Client: What surface does this nanobody cover on the target, a DUF4180 domain-containing protein from Bacillota?

The target sequence is: MNYRVVNKNNVKYIEFASEAWKLSSEQDVVDCISICMEKDIYTIIFPSKVLSEDFFNLKTRLAGMALQKFINYHVKVAVIIEDEEQYNDRFKEMIMEANKGNNFRTFKNIQEAEIWISKL

The starting binder is: QVQLVETGGGLVQPGGSLRLSCTASGFTFSDYDMHWVRQAPGKGLEWLSSIFTDGDLKSYADSVKGRFTISRDNAKNTLYLQMNSLQPDDTAVYFCARPDHRSYRDGHFYWGQGTQVTVSS

Computed backbone of the complex, before any changes:
Amino acid sequence: MNYRVVNKNNVKYIEFASEAWKLSSEQDVVDCISICMEKDIYTIIFPSKVLSEDFFNLKTRLAGMALQKFINYHVKVAVIIEDEEQYNDRFKEMIMEANKGNNFRTFKNIQEAEIWISKL
Amino acid sequence: QVQLVETGGGLVQPGGSLRLSCTASGFTFSDYDMHWVRQAPGKGLEWLSSIFTDGDLKSYADSVKGRFTISRDNAKNTLYLQMNSLQPDDTAVYFCARPDHRSYRDGHFYWGQGTQVTVSS
Repeated sequence: MNYRVVNKNNVKYIEFASEAWKLSSEQDVVDCISICMEKDIYTIIFPSKVLSEDFFNLKTRLAGMALQKFINYHVKVAVIIEDEEQYNDRFKEMIMEANKGNNFRTFKNIQEAEIWISKL
Repeated sequence: QVQLVETGGGLVQPGGSLRLSCTASGFTFSDYDMHWVRQAPGKGLEWLSSIFTDGDLKSYADSVKGRFTISRDNAKNTLYLQMNSLQPDDTAVYFCARPDHRSYRDGHFYWGQGTQVTVSS
């Protein structure tokens, strides 16, 4: 699991890298939360490539479980999605519902995510 | 009301072992993930390990991986930390923690009073 701590200009978050690791299981979700607890930082940015095919397949319930766990631990999550058209309608509907709240949001680029984080 | 009581700390020599216990009351223990954290003298809180509610899913900080083992006994409302190969840097007050994720708005954990572990020759 590759990540870095970003602390700049009134924003602090954990950014995950996509090279060798994907969020694919309940264990991966717990590990992300554990990093938040270890670093005392409760804001995460995921590039969409970090999220597994199972995450985007709502029948696995991985996305729903992950969102509930992040909410329960008060972790704010931003996902960088440059092209939403590549995702199926069910996942797009989940994103639309999540974006109504202030706990899980999607952005087209990291700069927009950082603006959201700065206002938390 | 939520109560967490840690016991099992003490003085041990380097290389030694201790088993910490955390007895929980005031909530349905089996519904919650549980955590161990510690605070060394003059330092902030350090997260050590977590155990999940509905399985044997566990996670460990790199500093304790391979030496510490988290476990739980839901019938006894008790969380455990088995600590092996203890070193002086493990000297700290050890706390068990339960997340506050129901109606609490500020993102805090419930903590016990802690138990002192001292590793010294």

Consultant: It covers a mostly helical face, where target Val30, Met37 and Tyr73 lie among polar and acidic residues, beside the loop residue His74. Structures and outcomes alike are computed, so every statement about binding is a prediction from a modeled interface. Numbering is sequential along each chain and follows no antibody scheme.

Client: What comes of the first step, binder Asp33→Asn in CDR1 with Lys58→Thr in CDR2?

Consultant: It ranks far worse than the start. Originally, Asp33 forms a salt bridge with target Lys69 and a hydrogen bond to Tyr73, while the Lys58 backbone bonds to target Gln27. The variant cannot be placed reliably, so its contacts offer no explanation.

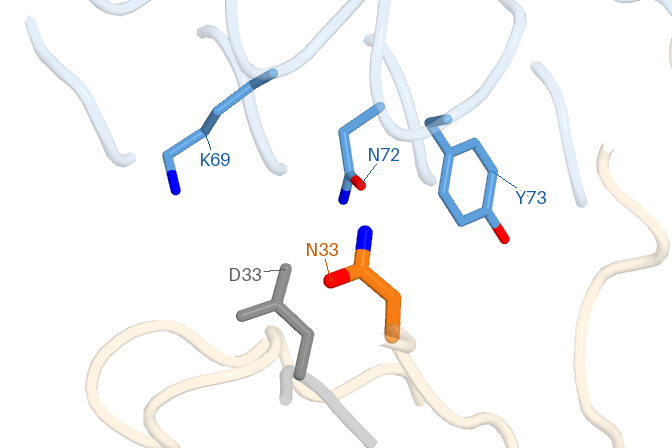
Asp33→Asn near target Lys69, Asn72 and Tyr73, with the old side chain gray, the new one orange and target residues blue. In every panel, a dashed line is a polar contact in that particular model; a bond that most other predictions lack is treated as absent in the text.

Client: And Asp106→Leu in CDR3?

Consultant: This is predicted to bind more tightly and becomes the running best. Asp106 has no lasting contact, whereas leucine grazes target Met37, and binder Tyr104 gains a backbone hydrogen bond to target Tyr42. A nonpolar side chain plausibly suits the methionine better than a charge does.

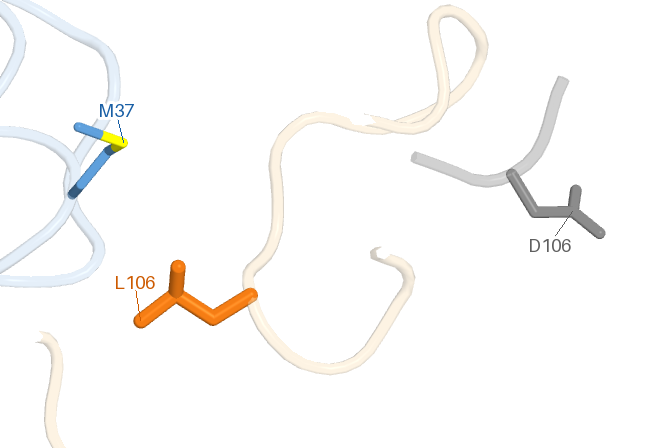
Asp106→Leu beside target Met37, with the old binder overlaid on the new pose.

Client: What about Asp33→Glu with Asp54→Tyr in CDR2?

Consultant: The pair ranks far below the running best. Glutamate keeps the hydrogen bond and packing with target Tyr73. Tyrosine removes a negative charge near target Glu26 but finds no stable partner. These contacts do not explain the drop.

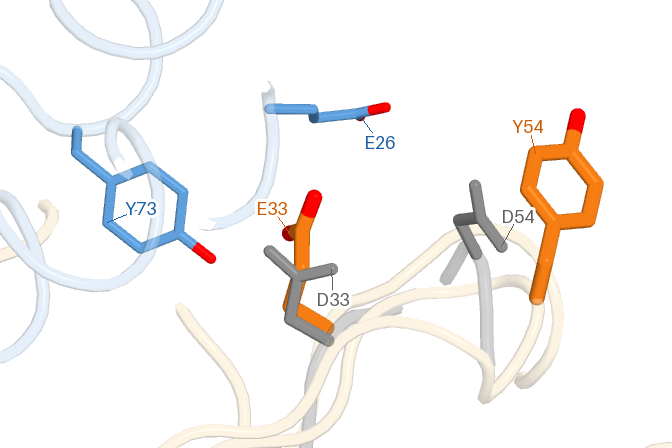
Asp33→Glu and Asp54→Tyr with target Glu26 and Tyr73.

Client: How does His101→Arg in CDR3 fare?

Consultant: It ranks about level, so histidine stays. The backbone hydrogen bond from position 101 to target His74 disappears, as does the one from binder Tyr104 to target Tyr42, suggesting that neither is essential.

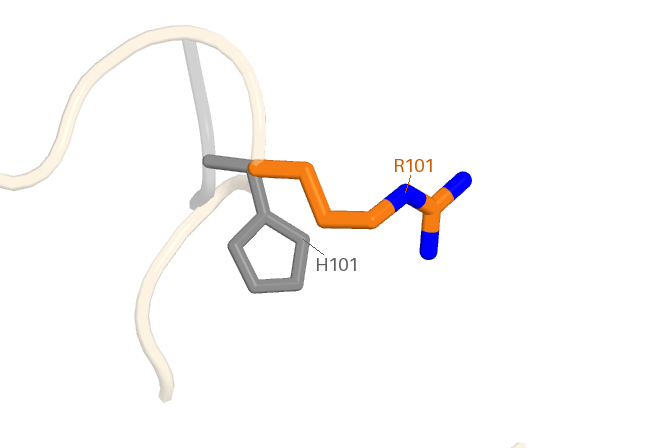
The binder's His101→Arg substitution.

Client: And Gly55→Pro in CDR2 with His101→Lys?

Consultant: This variant is expected to be a stronger binder, and both substitutions carry forward. Position 55 makes no steady contact either way, and lysine retains the backbone bond to target His74. Proline might stiffen the loop, or lysine might complement the acidic target, but their effects cannot be separated.

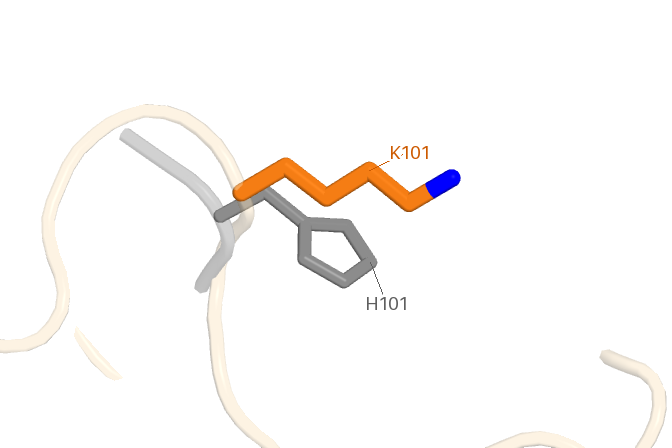
The binder's His101→Lys substitution.

Client: What does Thr53→Ser do in CDR2?

Consultant: Predicted binding is essentially unchanged, and threonine remains. Neither residue engages the target consistently, which may be why losing a methyl group matters little.

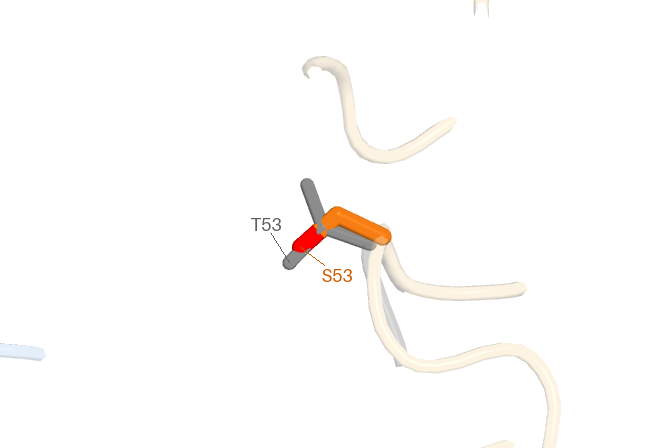
The binder's Thr53→Ser substitution.

Client: What about Tyr104→Leu in CDR3?

Consultant: It is predicted to bind more weakly and is dropped. Tyrosine rests against target Asn72, Tyr73 and His74, with hydrogen bonds to Tyr42 and the Asn72 backbone. Leucine keeps only the packing against Tyr73 and His74, so this site appears to prefer a broad ring with a polar tip.

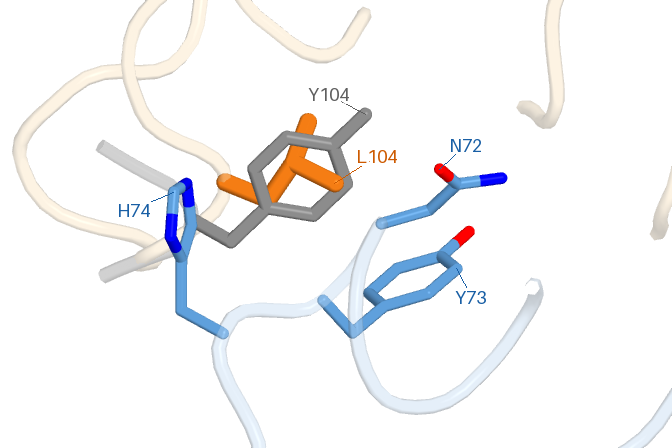
Tyr104→Leu with target Asn72, Tyr73 and His74.

Client: How about Asp33→Arg with Arg105→Leu in CDR3?

Consultant: That step is computed to be strongly unfavorable. In the running best, Asp33 bonds to target Tyr73 and Arg105 lies against target Tyr42, but the variant has no dependable bound arrangement. A bulky positive residue may fit poorly at 33, though either substitution could be responsible.

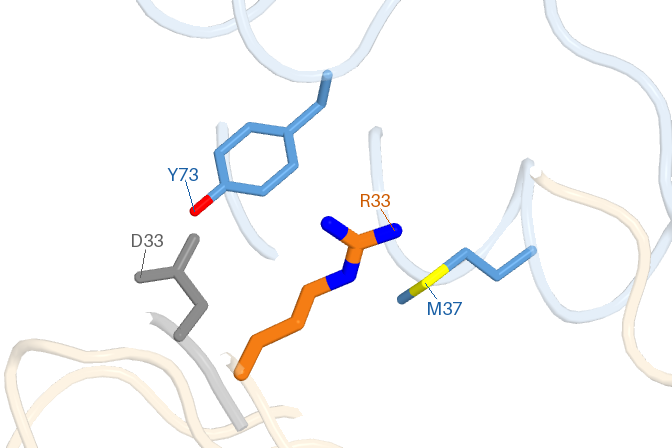
Asp33→Arg with target Met37 and Tyr73.

Client: And Phe52→Trp in CDR2 with Arg102→Gln in CDR3?

Consultant: The ranking hardly moves, and neither is kept. Tryptophan preserves phenylalanine's contacts with target Val30 and Tyr73 and also reaches Ile33 and Met37. Position 102 goes from brushing target His74 to a backbone hydrogen bond with it, and binder Ser59 gains a bond to target Asp31. Extra contacts need not improve a prediction.

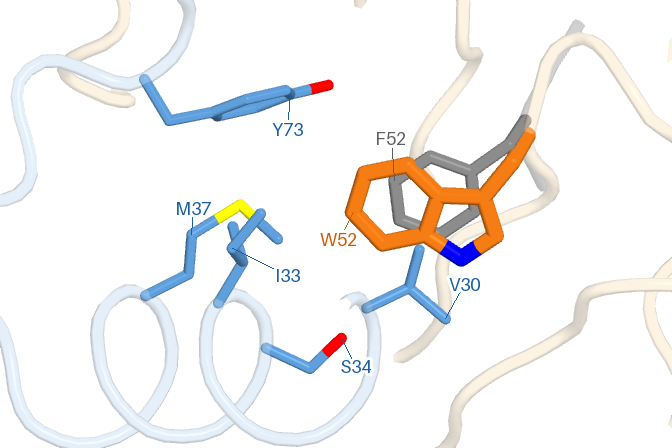
Phe52→Trp among target Val30, Ile33, Ser34, Met37 and Tyr73.

Client: What about Arg102→Ser alone?

Consultant: It is computed to be roughly neutral, so arginine stays. Both residues only skim target His74, suggesting that the long charged side chain adds little.

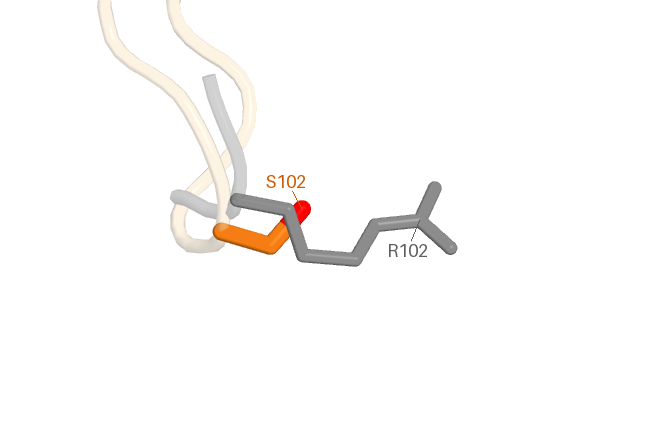
The binder's Arg102→Ser substitution.

Client: How does Ser59→Tyr in CDR2 compare?

Consultant: It ranks alongside the running best without replacing it. Serine's hydrogen bond to target Ser34 gives way to packing against Asp31, Ser34 and Ile35 and a bond to Glu38. Binder Tyr104 and Arg105 also gain contacts, but His35, Trp47 and Asp62 lose some, so the changes may cancel.

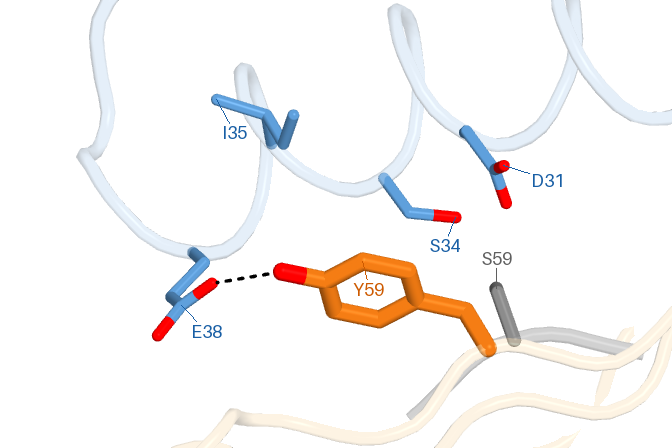
Ser59→Tyr with target Asp31, Ser34, Ile35 and Glu38.

Client: And Phe52→Pro with Lys101→Phe?

Consultant: This is expected to be a much weaker binder. Position 52 still meets target Val30 but loses Tyr73, which binder Pro99 now touches. Phe101 keeps the backbone bond to target His74 and adds packing against Asn72. Losing the ring at 52 is a plausible cause, though the pair does not isolate it.

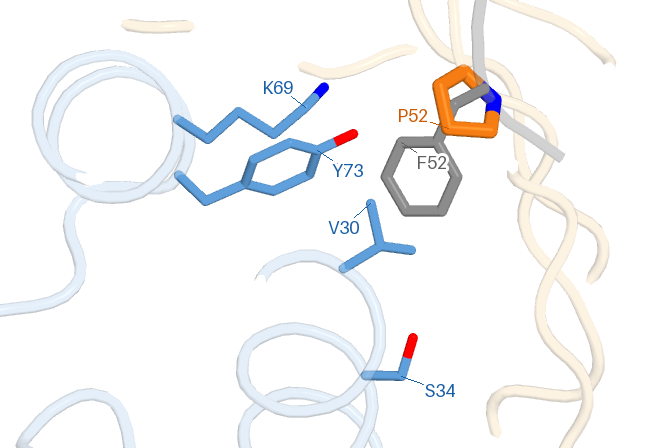
Phe52→Pro with target Val30, Ser34, Lys69 and Tyr73.

Client: What happens with Phe109→Ala in CDR3?

Consultant: It is computed to be favorable and joins the running best. Neither residue holds a target contact, so the effect is probably indirect, perhaps letting the loop settle differently. Binder Arg102 gains a backbone hydrogen bond to target His74, Ser103 packs against that histidine, and Tyr104 bonds backbone to backbone with target Asn72. Meanwhile, binder Asp33 and Tyr104 lose packing against target Tyr73 and His74, respectively.

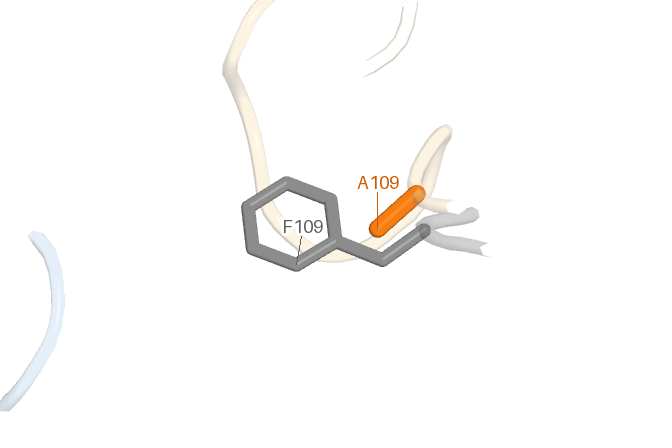
The binder's Phe109→Ala substitution.

Client: What about Phe52→Ile with Ser103→Thr in CDR3?

Consultant: Predicted binding is far weaker. Isoleucine, like proline, reaches target Val30 but misses Tyr73. Threonine only brushes target Tyr73 and His74, whereas serine packs against the latter. Binder Leu57, Tyr104 and Arg105 lose contacts too. The ring at 52 again looks useful, but threonine may share the blame.

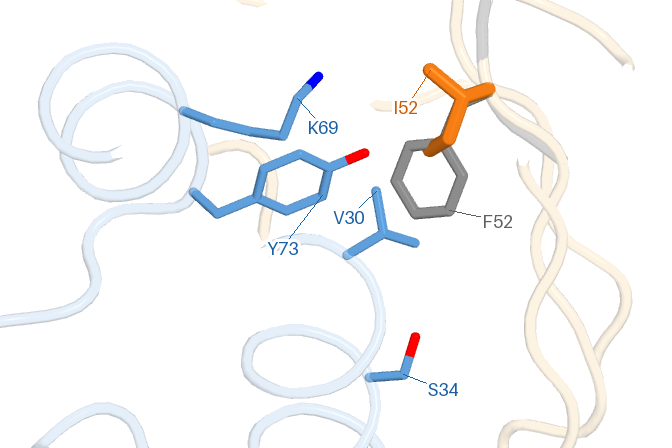
Phe52→Ile with target Val30, Ser34, Lys69 and Tyr73.

Client: And Leu57→Ala in CDR2?

Consultant: It ranks worse, so leucine stays. Leucine lies across target Glu26, Gln27 and Val30, while alanine scarcely reaches the latter two. A new hydrogen bond from binder Ser59 to target Asp31 apparently cannot make up for that packing.

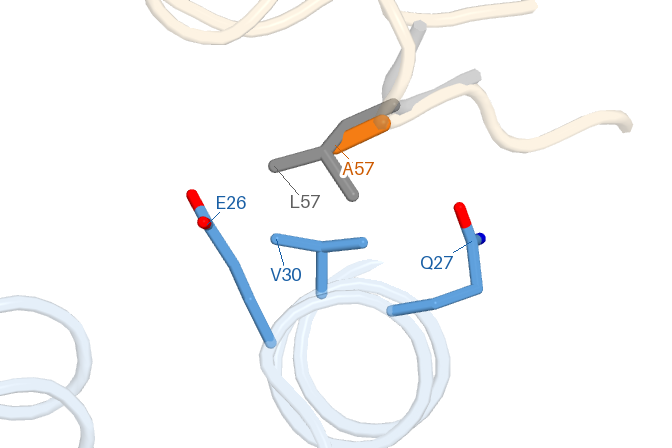
Leu57→Ala with target Glu26, Gln27 and Val30.

Client: How does Asp33→Pro fare with Asp56→Arg in CDR2?

Consultant: Binding is expected to be about the same, and neither is adopted. Proline trades the hydrogen bond to target Tyr73 for packing, while position 56 still just grazes target Gln27. Gains at binder Ser59 and Tyr104 accompany losses at His35, Trp47 and Ala61. Aspartate at 33 therefore seems replaceable in this setting.

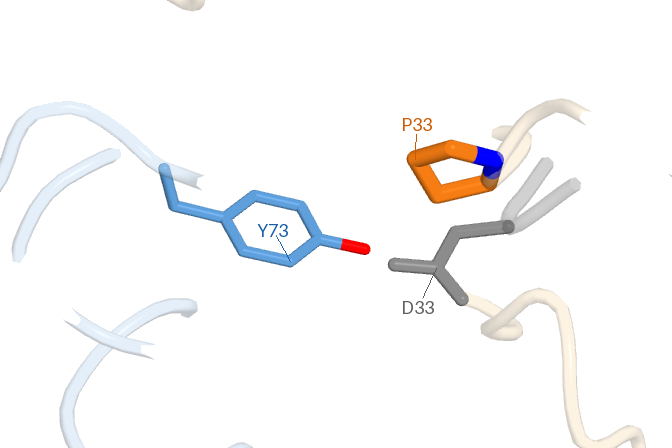
Asp33→Pro beside target Tyr73.

Client: Which design is best overall?

Consultant: The one carrying Gly55→Pro, His101→Lys, Asp106→Leu and Phe109→Ala. It ranks far better than the start, and its interface is predicted with confidence.

Its sequence is: QVQLVETGGGLVQPGGSLRLSCTASGFTFSDYDMHWVRQAPGKGLEWLSSIFTDPDLKSYADSVKGRFTISRDNAKNTLYLQMNSLQPDDTAVYFCARPDKRSYRLGHAYWGQGTQVTVSS

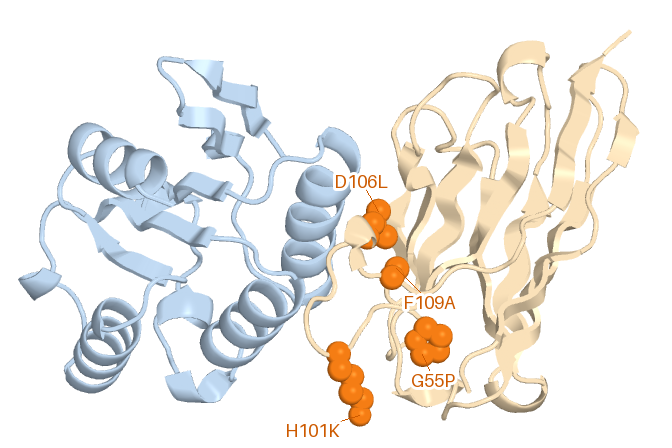
The final complex, with the target pale blue, the binder pale orange and side chains that differ from the start as orange spheres.

Client: So what does this target want from a binder?

Consultant: The predictions favor substantial, largely nonpolar side chains over the helical face: an aromatic ring at binder 52 spanning target Val30 and Tyr73, leucine at 57, and leucine at 106 beside target Met37. Binder His35 and framework Trp47 also cover that methionine, though neither is varied.

In CDR3, they favor tyrosine at 104 against target Asn72 and Tyr73, backbone hydrogen bonds around Asn72 and His74, and a small residue at binder 109. Pro55 and Lys101 are supported only as a pair, while positions 53, 59 and 102 tolerate the replacements tried.

They disfavor alanine at 57 and leucine at 104. Proline or isoleucine at 52 and asparagine, glutamate or arginine at 33 also look risky, although each is seen only alongside another substitution.